The target is a DUF4326 domain-containing protein from Micrococcales, possibly a single domain of it. The binding site combines a helical surface with loops at both ends of the chain.

Target sequence: MTSPVRVRLSRRAGFTLPANTVSVAAPTRWANPFRPAARTLEANQAAVEHFTAYLRRNPALVDQAVKELSGRNLACWCALNLPCHADIWLALVKPTASK

The binder is an antibody Fv, numbered sequentially along each chain.

Starting design: VH: QVQLVQSGAEVKKPGSSVKVSCKASGGTKYIYMISWVRQAPGQGLEWMGGIIVGVGIENYAQKFQGRVTITADESTSTAYMELSSLRSEDTAVYYCARKPYGAGMESRVYWGRGTLVTVSS VL: DIQMTQSPSTLSASVGDRVTITCRASEGVYDDLAWYQQKPGKAPKLLIYKATNLKSGVPSRFSGSRSGTEFTLTISSLQPDDFATYYCQQEYTRLRTFGGGTKVEIK

Co-folded model of the target and the binder:
Amino acid sequence: MTSPVRVRLSRRAGFTLPANTVSVAAPTRWANPFRPAARTLEANQAAVEHFTAYLRRNPALVDQAVKELSGRNLACWCALNLPCHADIWLALVKPTASK
Amino acid sequence: QVQLVQSGAEVKKPGSSVKVSCKASGGTKYIYMISWVRQAPGQGLEWMGGIIVGVGIENYAQKFQGRVTITADESTSTAYMELSSLRSEDTAVYYCARKPYGAGMESRVYWGRGTLVTVSS
Amino acid sequence: DIQMTQSPSTLSASVGDRVTITCRASEGVYDDLAWYQQKPGKAPKLLIYKATNLKSGVPSRFSGSRSGTEFTLTISSLQPDDFATYYCQQEYTRLRTFGGGTKVEIK
Repeated sequence: MTSPVRVRLSRRAGFTLPANTVSVAAPTRWANPFRPAARTLEANQAAVEHFTAYLRRNPALVDQAVKELSGRNLACWCALNLPCHADIWLALVKPTASK
Repeated sequence: QVQLVQSGAEVKKPGSSVKVSCKASGGTKYIYMISWVRQAPGQGLEWMGGIIVGVGIENYAQKFQGRVTITADESTSTAYMELSSLRSEDTAVYYCARKPYGAGMESRVYWGRGTLVTVSS
Repeated sequence: DIQMTQSPSTLSASVGDRVTITCRASEGVYDDLAWYQQKPGKAPKLLIYKATNLKSGVPSRFSGSRSGTEFTLTISSLQPDDFATYYCQQEYTRLRTFGGGTKVEIK
């Protein structure tokens, strides 16, 4: 068994979220309010950087995410080879103690 | 290539505090943890605590809770570890380590060379 | 804090021996476990990440395995450069706990 991972959302007919998976894309409250300017590595890195600063200003949101997202796969529209705010959530919601 | 440069060796008296610095020579856009790990002479590695840089979340091993403070200054790419109320058993080499978060980043860990802190009267 | 129980604490071996070091987590940590090698006066060196993945540049005689909460580092044929102390570290929780270490000594 591997630790929780990113999942890419799809609009294809028949797509369903895998088990134990939560979307962090808009319109959820877990979404990144800072969209990348382009579909490039550099633009995605910049959007993620803005997202971390946003989370620093919003500690209550981080506290709630730990409760709701910990141990879950996290889904977003970003291609899996690009940086994504879902990576930030995966890192931040790791527990301080197992169970 | 990233290098972590730590401040120099220190000799401290019991009851005082020490603050060790760890400066990264290369930047990264990734979110990362800076951890502090110590090793007393002839003893094993002991994880003390860490800070998730960018967000500022700190976690401390229970043994050090209340005595250790870890901070980071992103503008200078420098992390700090301060240990208070020093005792002789705090004599150790103190390492910083940096590891990014993200898919495919699990092998990208960098260590400082260590800072010897000697606590004696 | 998750405790990592590492065994043996000291191991005497000869060049060419197969060496096995075990680390057990007190709670589930998935595959979020690293193996480090440390020589006197040096910072730890990463050998294995995610329980089984060999870091680039590490000799293929090193391998890692997992069975539930038990993790094993194996050196298939011990070399002179391998006399060192080895540590496991769990990285699942934000309290990244080390095992107690295994010193591999010349027999």

All structures and outcomes here are computed predictions, not laboratory measurements. Each trial mutates the incumbent, the best design so far.

## Trial 1: heavy I52L, light R94L

Heavy Ile52 rests against target Leu92, and light Arg94 hydrogen-bonds to the backbone of target Lys94 and Pro95. Compared with the incumbent, I52L with R94L produces much looser predicted binding. No reliable complex emerges. Leucine lacks arginine's side-chain hydrogen-bond donors, but either mutation could be responsible.

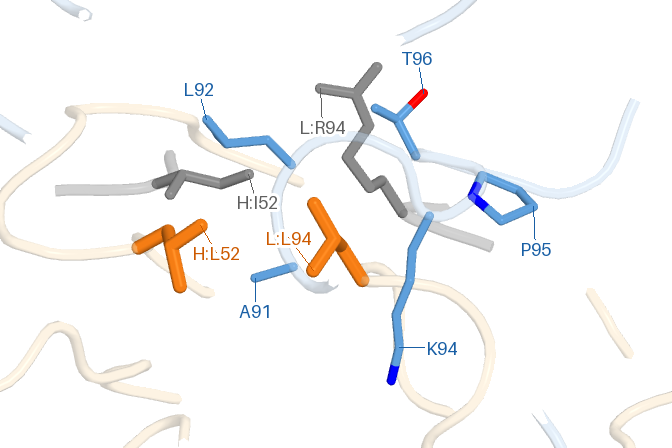
Light R94L and heavy I52L near target Leu92, Lys94 and Pro95, with old side chains gray, new ones orange and target residues blue. In every panel, a dashed line is a polar contact in that particular model; the description keeps to bonds found in a majority of the models.

## Trial 2: heavy G102S

Heavy Gly102 grazes target Asp87. Introduced into the incumbent, G102S produces a predicted loss in binding. Serine adds no firm contact, and the loop may need glycine's flexibility.

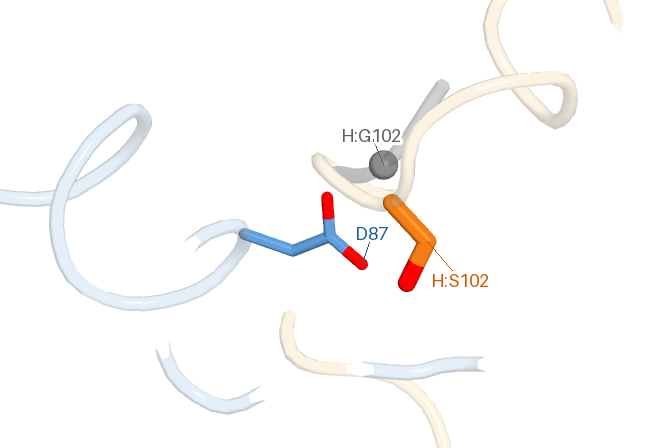
Heavy G102S beside target Asp87.

## Trial 3: heavy V55Y

Heavy Val55 lies against target Leu92. Bearing V55Y, the binder is predicted to bind less strongly. Tyrosine reaches target Thr52, Leu55 and Arg56 as well, while heavy Ile52 loses Leu92. Despite its wider reach, the ring may be too bulky here.

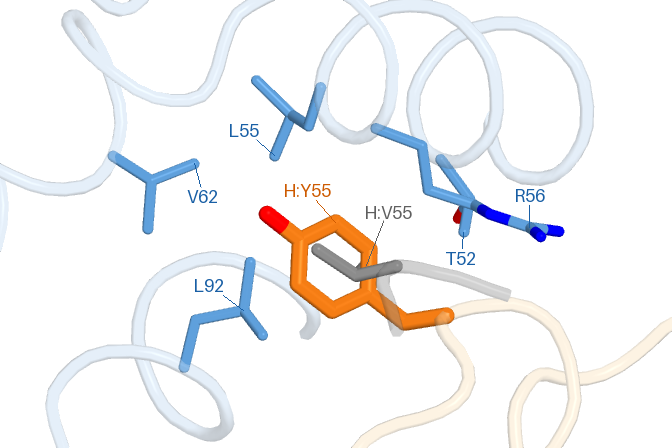
Heavy V55Y among target Thr52, Leu55, Arg56 and Leu92.

## Trial 4: heavy G104K

Heavy Gly104 has no lasting target contact. For G104K, the predicted verdict is neutral, and the incumbent stays. Lysine also finds no partner. Elsewhere, new hydrogen bonds to target Gln45 may offset losses that include a salt bridge to target Arg56.

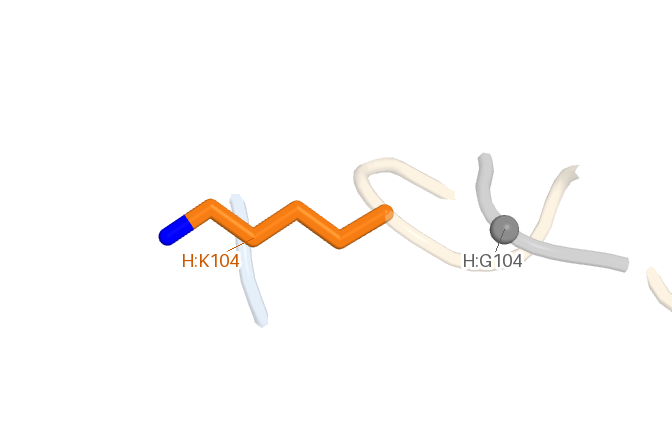
Heavy G104K, with no target residue close enough to draw.

## Trial 5: light Y92R

Light Tyr92 leans on target Pro95. Y92R produces roughly equivalent predicted binding and is not kept. Arginine maintains the contact, suggesting that its long side chain can replace the ring.

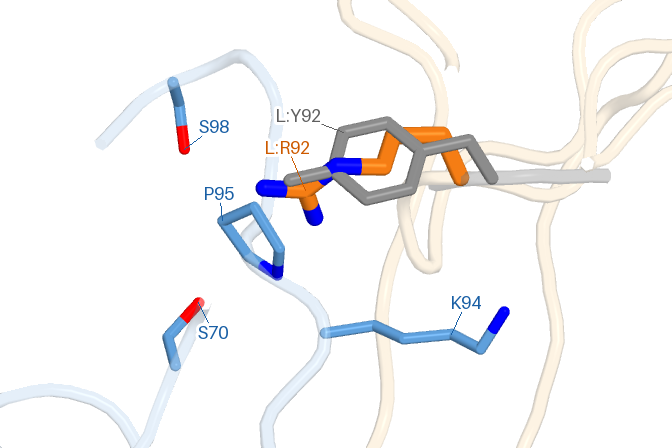
Light Y92R near target Lys94, Pro95 and Ser98.

## Trial 6: heavy G102N, light Y30G and D32S

Heavy Gly102 skirts target Asp87, light Tyr30 covers target Thr2 to Pro4, and light Asp32 hydrogen-bonds to target Ser3. Together, G102N, Y30G and D32S produce a large predicted loss in binding. The complex cannot be modelled reliably. Shortening both light side chains plausibly releases the target's N-terminus, though replacing Gly102 may also contribute.

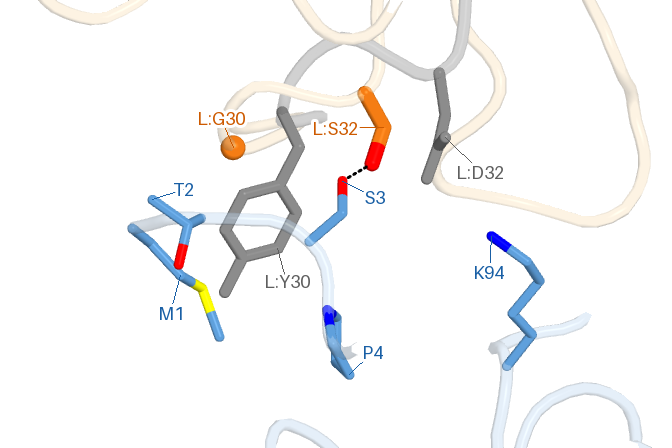
Light Y30G and D32S near target Met1 to Pro4 and Lys94.

## Trial 7: heavy I31V and G56M, light E91Y

Heavy Ile31 contacts target Ile88, while heavy Gly56 and light Glu91 only brush target Arg56 and Lys94, respectively. Bearing I31V, G56M and E91Y, the binder is predicted to bind more strongly and becomes the incumbent. Valine retains Ile88, methionine remains marginal, and tyrosine has no stable partner. Light Glu27 gains a hydrogen bond to target Ser98, but the contacts single out no mutation as the cause.

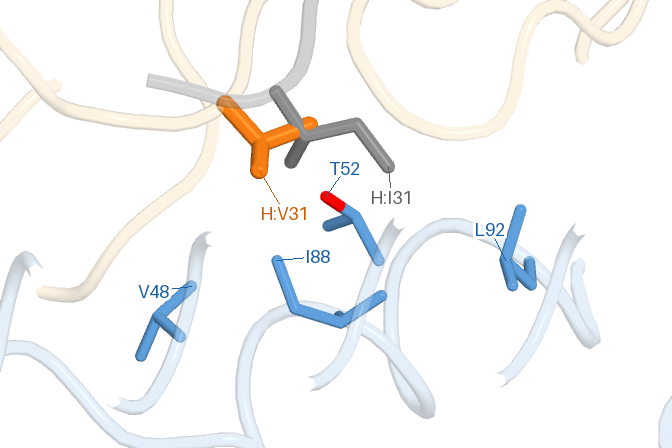
Heavy I31V among target Val48, Thr52, Ile88 and Leu92.

## Trial 8: light R94K

Light Arg94 shares a backbone hydrogen bond with target Pro95. For R94K, the predicted verdict is favorable, and the mutation is carried forward. Lysine preserves that bond, nestles against target Leu92 and Thr96, and hydrogen-bonds to the Leu92 backbone. Its slimmer charged tip probably fits better than arginine's, while supplying a donor that leucine lacks.

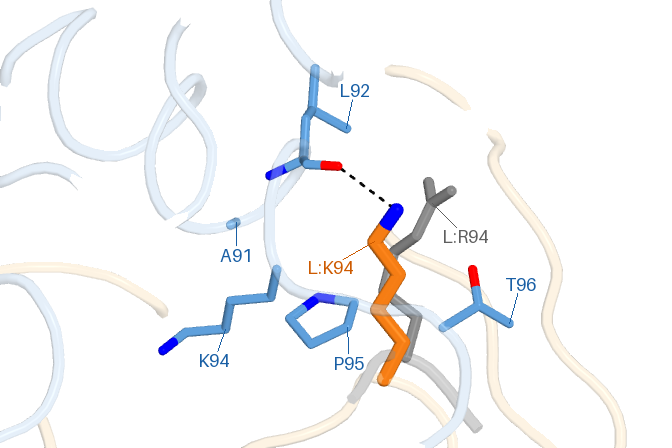
Light R94K near target Leu92, Lys94, Pro95 and Thr96.

## Trial 9: heavy I57V, light D31G and T93G

Heavy Ile57 grazes target Leu92. Light Asp31 touches target Thr2 and hydrogen-bonds to the Ser3 backbone, while light Thr93 meets target Pro95 and Ala97. Compared with the incumbent, I57V, D31G and T93G produce looser predicted binding. The binder shifts: valine settles against Leu92, but both glycines give up their predecessors' contacts, probably loosening the hold on the target's ends.

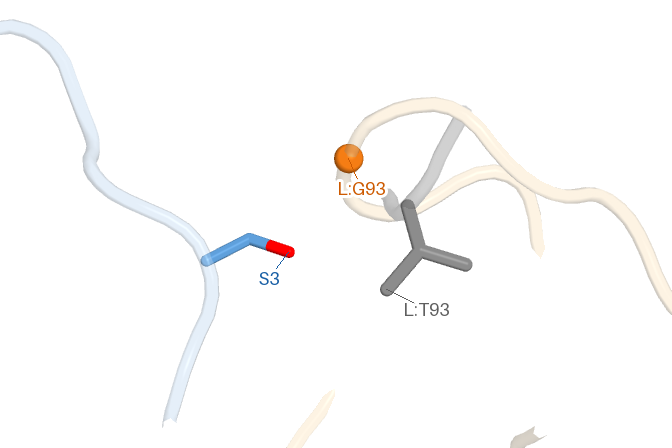
Light T93G near target Ser3, with the old binder overlaid on the new pose.

## Trial 10: heavy Y101R, light T93K

Heavy Tyr101 rests on target Ala91, and light Thr93 on target Pro95 and Ala97. Introduced together, Y101R and T93K produce a predicted loss in binding. These contacts survive, but arginine brings positive charge close to target Lys94. Repulsion is a plausible cause, although T93K may share the responsibility.

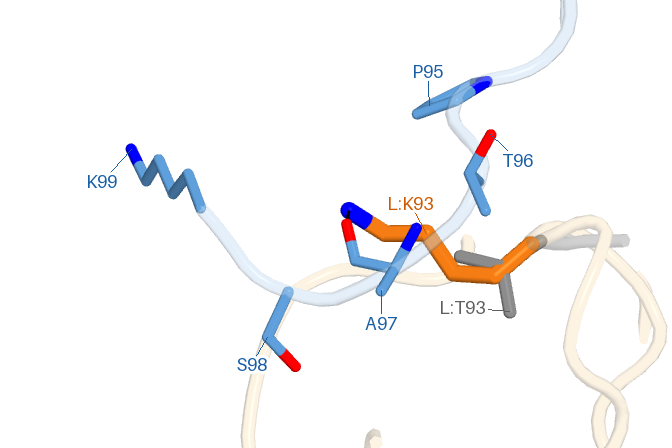
Light T93K beside target Pro95 to Lys99.

## Trial 11: heavy N59H

Heavy Asn59 makes glancing contact with target Thr96. Bearing N59H, the binder has essentially unchanged predicted strength, so the incumbent stands. Histidine is equally peripheral, which probably explains the tolerance.

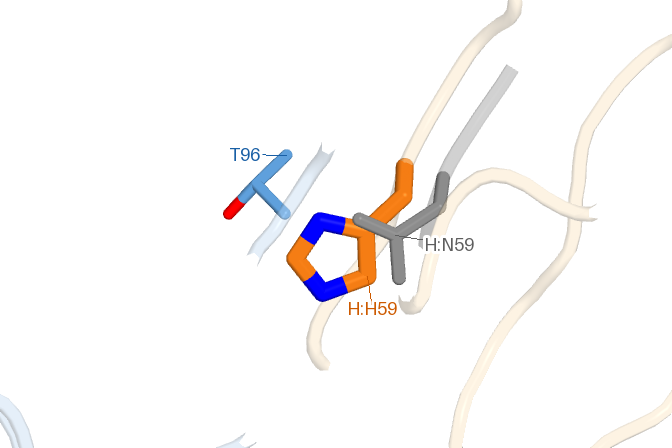
Heavy N59H beside target Thr96.

## Trial 12: heavy K29S and A103S

Heavy Lys29 lies against target Glu49, and heavy Ala103 skims target Leu80 and Asp87. For K29S with A103S, the predicted verdict is neutral, and neither is kept. Both serines touch the target only lightly, suggesting that the Glu49 contact contributes little.

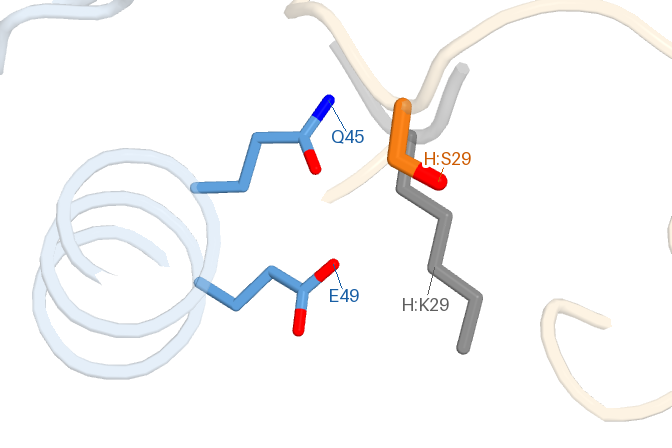
Heavy K29S near target Gln45 and Glu49.

## Trial 13: heavy Y101L, light N53S

Heavy Tyr101 contacts target Ala91, while light Asn53 has no steady partner. Y101L with N53S produces tighter predicted binding, giving a new incumbent. Leucine retains Ala91, and serine stays unengaged. Heavy Ile52 now reaches Ala91 and light Tyr91 makes a backbone hydrogen bond to target Lys94, although light Asp31 and Arg66 release the target's N-terminus. A smaller, uncharged side chain may let neighbors settle closer, but neither mutation is tested alone.

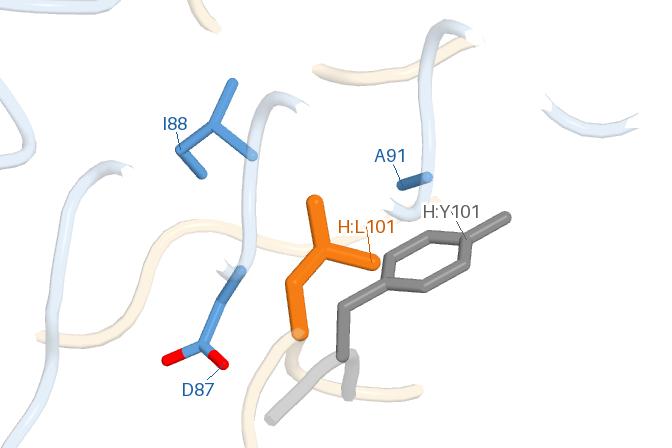
Heavy Y101L near target Asp87, Ile88 and Ala91.

## Trial 14: heavy Y30V, light Y92L and T93K

Heavy Tyr30 touches target Pro83. Light Tyr92 contacts target Ser3 and Pro95 and makes a backbone hydrogen bond to Lys94, while light Thr93 also meets Pro95. Together, Y30V, Y92L and T93K produce a predicted loss in binding. Lysine adds a hydrogen bond to the target's Ala97 backbone, but valine and leucine hardly engage, perhaps because they lack tyrosine's reach.

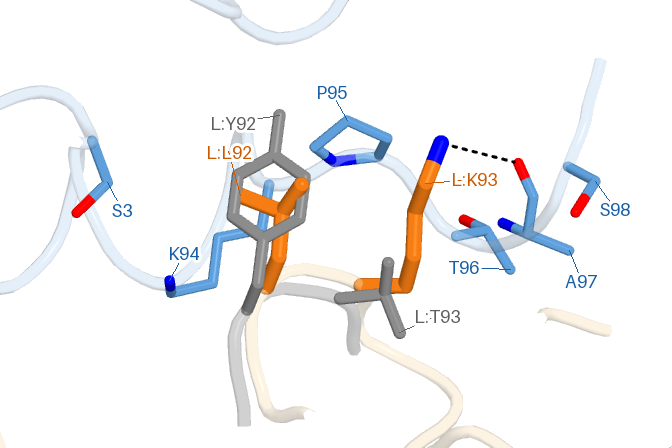
Light T93K and Y92L near target Ser3 and Lys94 to Ser98.

## Trial 15: heavy K29H, Y30R and G54S

Heavy Lys29 forms a salt bridge with target Glu42 and contacts Gln45. Heavy Tyr30 touches target Pro83, and heavy Gly54 brushes target Thr52 and Arg56. Bearing K29H, Y30R and G54S, the binder is predicted to bind less strongly. Arginine pairs with target Glu49 and serine makes a backbone hydrogen bond to Arg56. However, histidine loses the Glu42 bridge, and heavy Glu74 nears the like-charged Glu49. These and other losses may outweigh the new bonds.

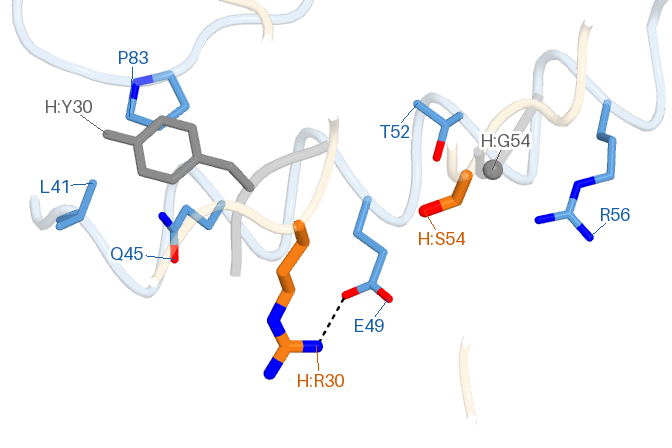
Heavy Y30R and G54S near target Glu49, Thr52, Arg56 and Pro83.

## The resulting design

The best design comes from trial 13 and carries heavy I31V, G56M and Y101L with light N53S, E91Y and R94K. Its interface is confidently modelled, and its predicted binding far exceeds the starting design's.

Final design: VH: QVQLVQSGAEVKKPGSSVKVSCKASGGTKYVYMISWVRQAPGQGLEWMGGIIVGVMIENYAQKFQGRVTITADESTSTAYMELSSLRSEDTAVYYCARKPLGAGMESRVYWGRGTLVTVSS VL: DIQMTQSPSTLSASVGDRVTITCRASEGVYDDLAWYQQKPGKAPKLLIYKATSLKSGVPSRFSGSRSGTEFTLTISSLQPDDFATYYCQQYYTKLRTFGGGTKVEIK

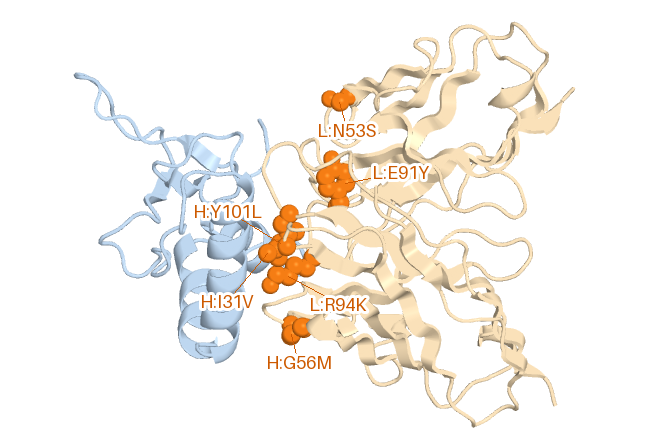
The final complex, with the target pale blue, the binder pale orange and side chains differing from the start as orange spheres.

## What the target wants

The predictions favor compact hydrophobic side chains on the helical surface: heavy Val31, Ile52, Val55, Ile57 and Leu101 cover target Thr52, Leu55, Ile88, Ala91 and Leu92. At the target's ends, they favor packing combined with hydrogen bonds. Light Tyr30 and Asp32 hold the N-terminus, while light Tyr92, Thr93 and Lys94 grip the stretch around target Pro95. Lysine at light 94 is the only improvement shown by a single mutation.

The predictions disfavor tyrosine at heavy 55 and replacing heavy Gly102. Less certainly, since these mutations come in groups, they argue against positive charge at heavy 101, glycine or lysine at light 93, and stripping the side chains that hold the target's N-terminus.